# A helical minibinder on a Chitinophaga acetyltransferase

The surface that the binder covered on ribosomal-protein-alanine N-acetyltransferase from Chitinophaga was a patchwork of helices, loops and strands. Arginines and hydrophobic side chains lined its helical side, while the neighbouring strands presented a tryptophan among acidic residues.

Target sequence: MHTDFYPFPSLSTNRLLLRELQLTDDVAIQALRSNADVNTYLERPAAIDLAAARQFITSTNNRFANAEGLYWVITTPSSSQLMGTICLWNYQPADGSVEIGYELMPKYQRQGFMQEAIAAVITFAFTRIQANVIKAEVDVSNQPSIKALQKHGFTEIPHQRLHEILHFELRNK

Starting minibinder, 66 residues: MSEYEKQAQEIIKKAAEKMKKLGVTLEELFERDPEAKESVENMILILRGMEGKRLIAEIKEEAKKQ

Structure prediction before any mutation:
């Protein structure tokens, strides 16, 4: 697996620009991570202050600097407005696995934006990282996310340890 | 092992040990021990989405093993 990318590997799609998280995203990150609909299936504190948002950004940038993950802000070419985020993390070189995670503000949901972002990140994981498998965890009740993963060819794998969390994988062909 | 994986493992072990010693659930631990609650929540604040939910589930699973 190749995990060290400099400069940060921005991605473009038909409608989207996936860019590096910056400290100037602090208000948008605070809004995303405090949003009740976004947090429906996450055990995240209901409200975070701006200092916590900036701490998350700093922590995330440090993970990138240490080649431990990639965290993209979902925007468009014409606007820097944060629509959501998508990441690759939990790198396991021994089995060539990475994990995908994503969040989208409610007003951008159900417009195909997350599907488009997931497709781009899957391609990056298999071609640039050269991962063997992409893993995903999703709350058993999160039907929209389950459907999104299945649409991209992810299949559920048995996992008895955590009953409320489903495990999915997509293998490189 | 990453620094965040090490920090998460230490938090999991400490919270699970306290649950075992007091004979309580994680929710009851948080009600009785604000310092334990703050430690777990501060970790969740720097984690990506499902990482936080995974951390909570791993604390509960670790407490069963102890």
């Amino acid at each position: 697996m190749h995990t060290d990318f400099y400069p940060f590997p921005s991605l473009s799609t038909n409608r989207l620009l996936l860019r590096e998280l910056q400290l100037t995203d602090d208000v948008a990150i605070q809004a995303l991570r405090s949003n009740a609909d976004v947090n429906t299936y996450l055990e995240r504190p209901a409200a975070i202050d701006l200092a916590a948002a900036r701490q998350f950004i700093t922590s995330t940038n440090n993970r990138f600097a240490n080649a431990e993950g990639l965290y993209w802000v979902i925007t468009t070419p014409s606007s820097s407005q944060l629509m959501g985020t998508i990441c690759l993390w939990n790198y396991q070189p021994a089995d060539g696995s990475v994990e995908i995670g994503y969040e989208l503000m409610p007003k951008y949901q159900r417009q195909g934006f997350m599907q488009e972002a997931i497709a781009a990140v899957i391609t990056f994981a298999f071609t640039r990282i050269q991962a063997n498998v992409i893993k995903a965890e999703v709350d058993v009740s999160n039907q929209p996310s389950i459907k999104a993963l299945q649409k991209h060819g992810f299949t559920e794998i048995p996992h008895q340890r955590l009953h409320e969390i489903l495990h999915f994988e997509l293998r490189n062909k | 092992m990453s620094e965040y994986e090490k920090q998460a493992q230490e938090i999991i072990k400490k919270a699970a040990e306290k649950m075992k010693k007091l004979g309580v659930t994680l929710e009851e631990l948080f009600e009785r021990d604000p310092e334990a609650k703050e430690s777990v929540e501060n970790m969740i604040l720097i984690l990506r989405g499902m990482e936080g939910k995974r951390l909570i589930a791993e604390i509960k699973e670790e407490a069963k093993k102890q």

All structures and outcomes were computed, with each sequence change judged from a predicted complex rather than an experiment. Every mutant was made from, and compared with, the best design so far, called the template.

## Helix 4 and the end of helix 3

E61L replaced a glutamate in the binder's helix 4 that rested against target R161. The mutant came out level with the template in the prediction and was not kept. Leucine touched target R161 and L162, while binder E58 gained a salt bridge to R161. Position 61 apparently did not need its charge.

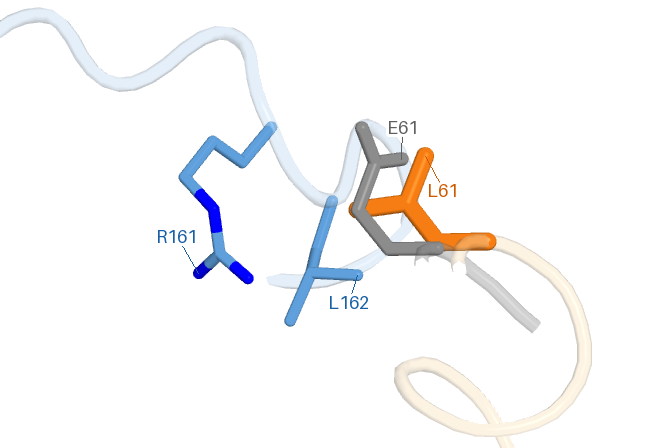
E61L beside target R161 and L162, with the old side chain gray, the new one orange and target residues blue. Each close-up shows one of several predicted models, with close polar atoms joined by dashes; the text counts only contacts that most of the models share.

E51V changed a helix 4 glutamate that formed a salt bridge with target R63 and lay against W89. It came out far behind in the prediction, and the binder could not be placed reliably. Valine is short, uncharged and a poor helix former, so it probably could not replace the ion pair.

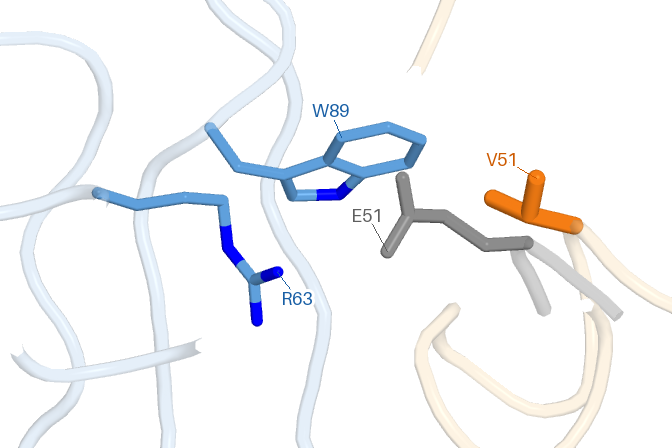
E51V with target R63 and W89.

At the start of helix 4, G49P replaced a glycine whose backbone hydrogen-bonded to target E103. The prediction put this mutant behind. Proline touched target L42 and E103 without making that bond, plausibly because it has no amide hydrogen to offer a carboxylate.

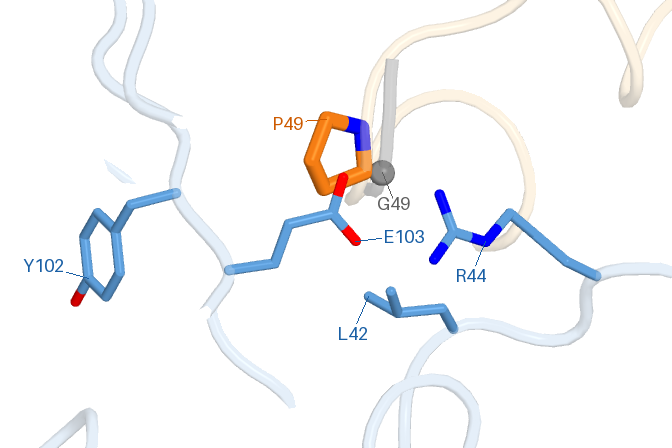
G49P among target L42, R44, Y102 and E103.

E58A shortened a helix 4 side chain that had no consistent partner on the target. It came out behind in the prediction. Alanine found no lasting partner either, so the contacts left this loss unexplained.

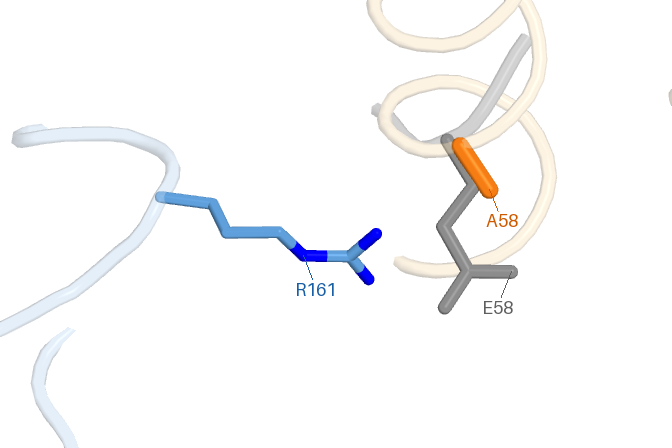
E58A near target R161.

In helix 3, L45W enlarged a leucine that nestled against target P45, I48 and A52 while its backbone hydrogen-bonded to R33. This mutant fell behind in the prediction, with an uncertain binding position. The hydrophobic patch may have had room for leucine but not for a broad, rigid indole.

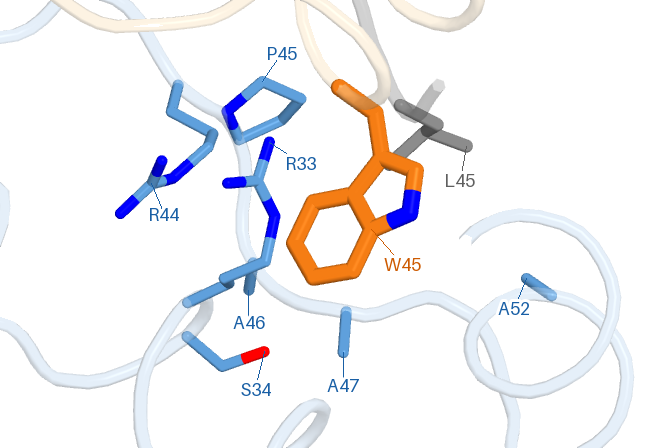
L45W with target R33, P45 and A52.

## The acidic patch and its rim

K53W+R54H replaced adjacent basic residues in helix 4. Binder K53 had formed salt bridges with target E43 and D139 and touched I165; binder R54 had paired with target E99 and E137 and leaned on W89. The mutant came out far behind in the prediction and had no dependable placement. Removing positive charge opposite these carboxylates was a likely cause, although the substitutions could not be judged separately.

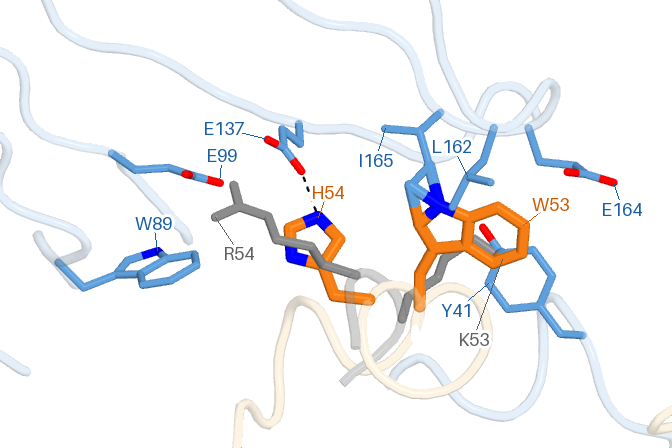
K53W+R54H with target Y41, W89, E99, E137 and I165.

A57F put an aromatic ring where a small helix 4 side chain had met target L162. In the prediction it finished behind the template, and its orientation on the target was unresolved. The ring may have been too bulky for this close approach.

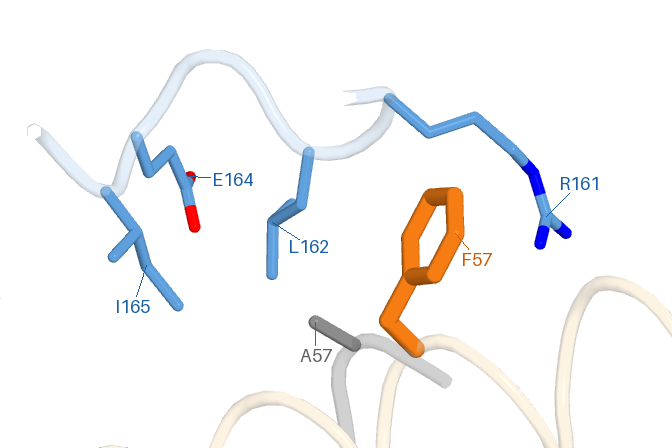
A57F beside target R161, L162, E164 and I165.

K53E reversed the charge of the binder lysine that paired with target E43 and D139. The prediction left it far behind, without a trustworthy bound arrangement. Repulsion between carboxylates had presumably replaced attraction.

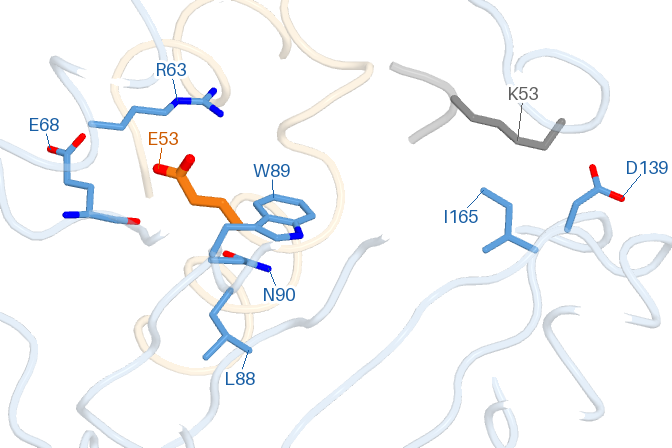
K53E laid onto the template's pose, with target residues including D139 and I165.

R54K+E61T exchanged the binder arginine facing target E99 and E137, together with the glutamate beside target R161. This pair came out far behind in the prediction, and the binder's position was again uncertain. Since position 61 had tolerated leucine, suspicion fell on R54K: lysine keeps the charge but lacks the broad guanidinium group that can span neighbouring carboxylates. A contribution from threonine could not be excluded.

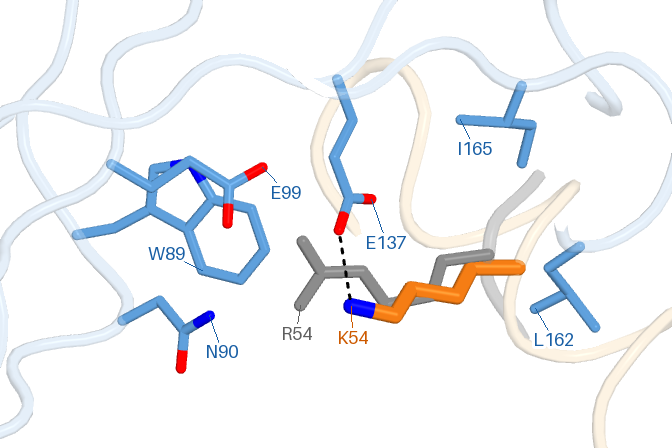
R54K with target W89, E99 and E137.

## Helix 3, the connecting loop and position 58

I44L swapped a helix 3 isoleucine, which lay against target R44, for its isomer. It came out ahead in the prediction and became the template. The L44 backbone hydrogen-bonded to target R33, and binder E58 gained a salt bridge to target R161, although binder K53 packed less closely against target D139. Leucine suits helices better than the β-branched isoleucine and may have let this segment settle differently.

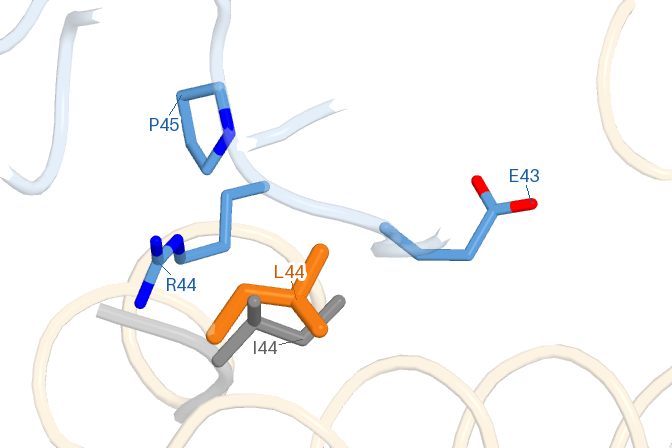
I44L beside target E43, R44 and P45.

R48G+E58L altered both the connecting loop and helix 4. Binder R48 had lain against target F56, Y71, C87, W89 and the similarly charged R63, while binder E58 now paired with target R161 and touched L162. The prediction placed the mutant ahead, and both substitutions were carried forward. G48 only grazed target R33 and F56, and L58 rested on target L162. Binder E41 and L44 gained contact with target P45, though L44 lost its bond to R33. Binder K53 traded its salt bridge with target E43 for a hydrogen bond to the Y41 backbone. Relief of repulsion at 48 or hydrophobic packing at 58 could have helped, but neither substitution was tested alone.

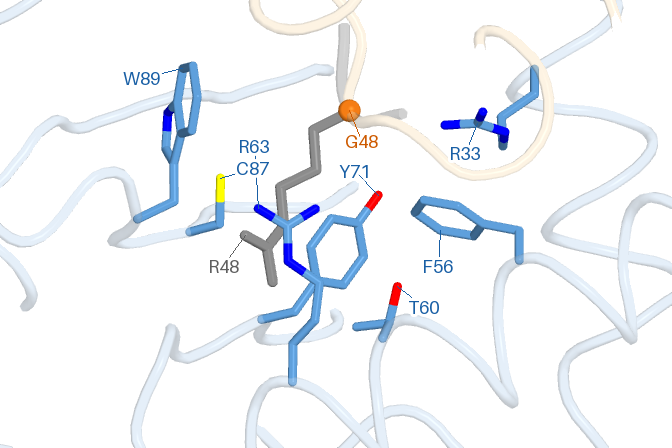
R48G with target R33, F56, R63, Y71 and W89.

## The face of helix 4 and a site in helix 1

M50Q made a polar residue of the binder methionine lodged among target L42, E137, V138 and I165. It came out far behind in the prediction. Glutamine hydrogen-bonded to the target's E137 backbone but lost the packing, and binder L45, K53 and A57 also shed contacts. The new bond apparently could not compensate for nonpolar contact in this pocket.

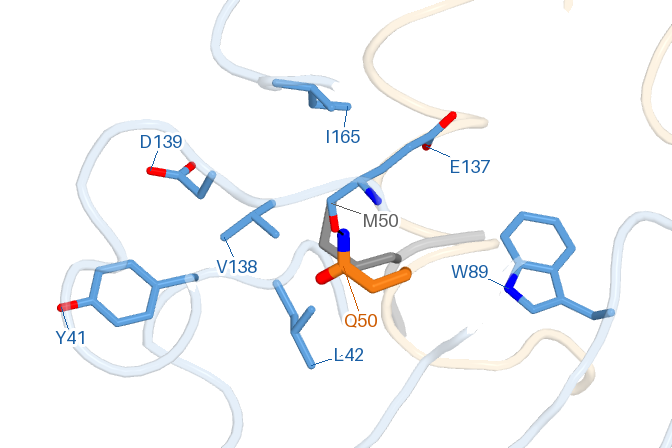
M50Q among target L42, E137, V138 and I165.

A57H enlarged the binder alanine, which by then touched target L162 and H163. This mutant ended behind in the prediction. Histidine reached target L162, E164 and I165 and hydrogen-bonded to E164, but binder E61 lost its hydrogen bond to target H163. As with phenylalanine, a ring here may have disturbed the fit against the loop.

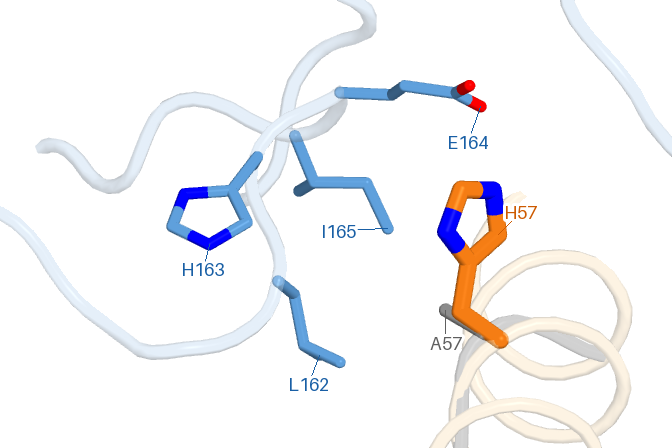
A57H with target L162, H163, E164 and I165.

L22E introduced a charge at a helix 1 position with no persistent target contact. It came out ahead in the prediction and was adopted as the template. E22 also stayed off the target, while binder E51 gained a hydrogen bond to target N90 and binder Y4 lost one to target S59. Any benefit was presumably indirect, and the contacts did not establish its source.

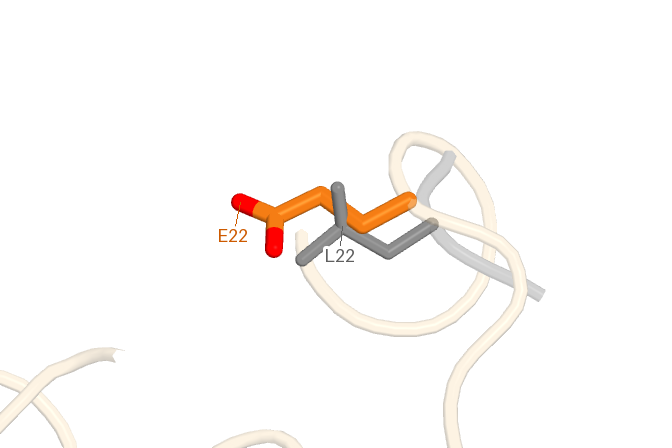
L22E, with no target residue close enough to be drawn.

K53A truncated the binder lysine that paired with target D139, hydrogen-bonded to the Y41 backbone and lay along E43 and I165. The prediction put it far behind. Alanine merely brushed target E43 and I165, and binder E51 lost its bond to target N90. Since alanine added neither bulk nor repulsion, the lysine's own reach and charge seemed to matter.

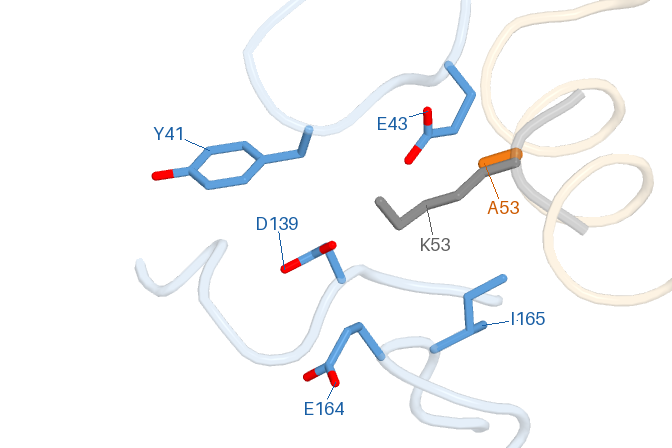
K53A with target Y41, E43, D139 and I165.

G52N added a side chain to a helix 4 glycine that made only glancing contact with target E43. It finished far behind in the prediction. Asparagine pressed against target E43 and R44. Binder G49 regained its bond to target E103 and binder K53 its salt bridge to E43, but the hydrogen bonds from binder E51 to target N90 and from K53 to target Y41 disappeared. The added bulk probably shifted the helix.

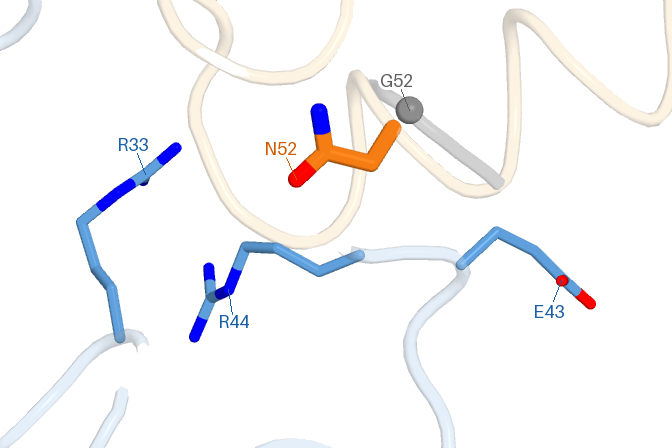
G52N beside target R33, E43 and R44.

## The interface as a whole

The best design combined L22E, I44L, R48G and E58L. It came out far ahead of the starting binder in the prediction, with a confidently modelled interface.

Final sequence: MSEYEKQAQEIIKKAAEKMKKEGVTLEELFERDPEAKESVENMLLILGGMEGKRLIALIKEEAKKQ

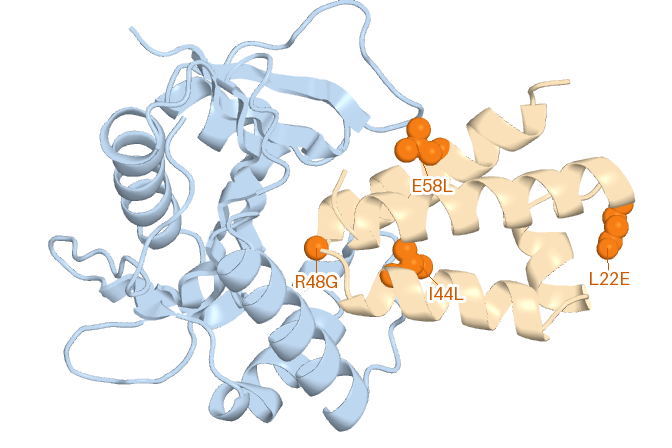
The final complex, with the target pale blue, the binder pale orange and side chains that differ from the start as orange spheres.

The predictions favored an interface centered on the binder's helix 4: nonpolar M50 in the target's L42, V138 and I165 pocket, acidic E51 opposite R63, and long, basic K53 reaching D139 and the Y41 backbone. Binder R54, paired with target E99 and E137, also appeared important, though it was never changed alone. In helix 3, they favored leucines at 44 and 45 against target P45 and its neighbours. Glycine at binder position 48 and leucine at 58 were favored as a pair, and glutamate at 22 for unclear reasons.

The predictions also favored keeping binder G49, G52 and A57 small. The changes to avoid were proline at 49, added bulk at 45, 52 or 57, a polar replacement for M50, and loss of charge at 51 or 53, even where a replacement offered new contacts.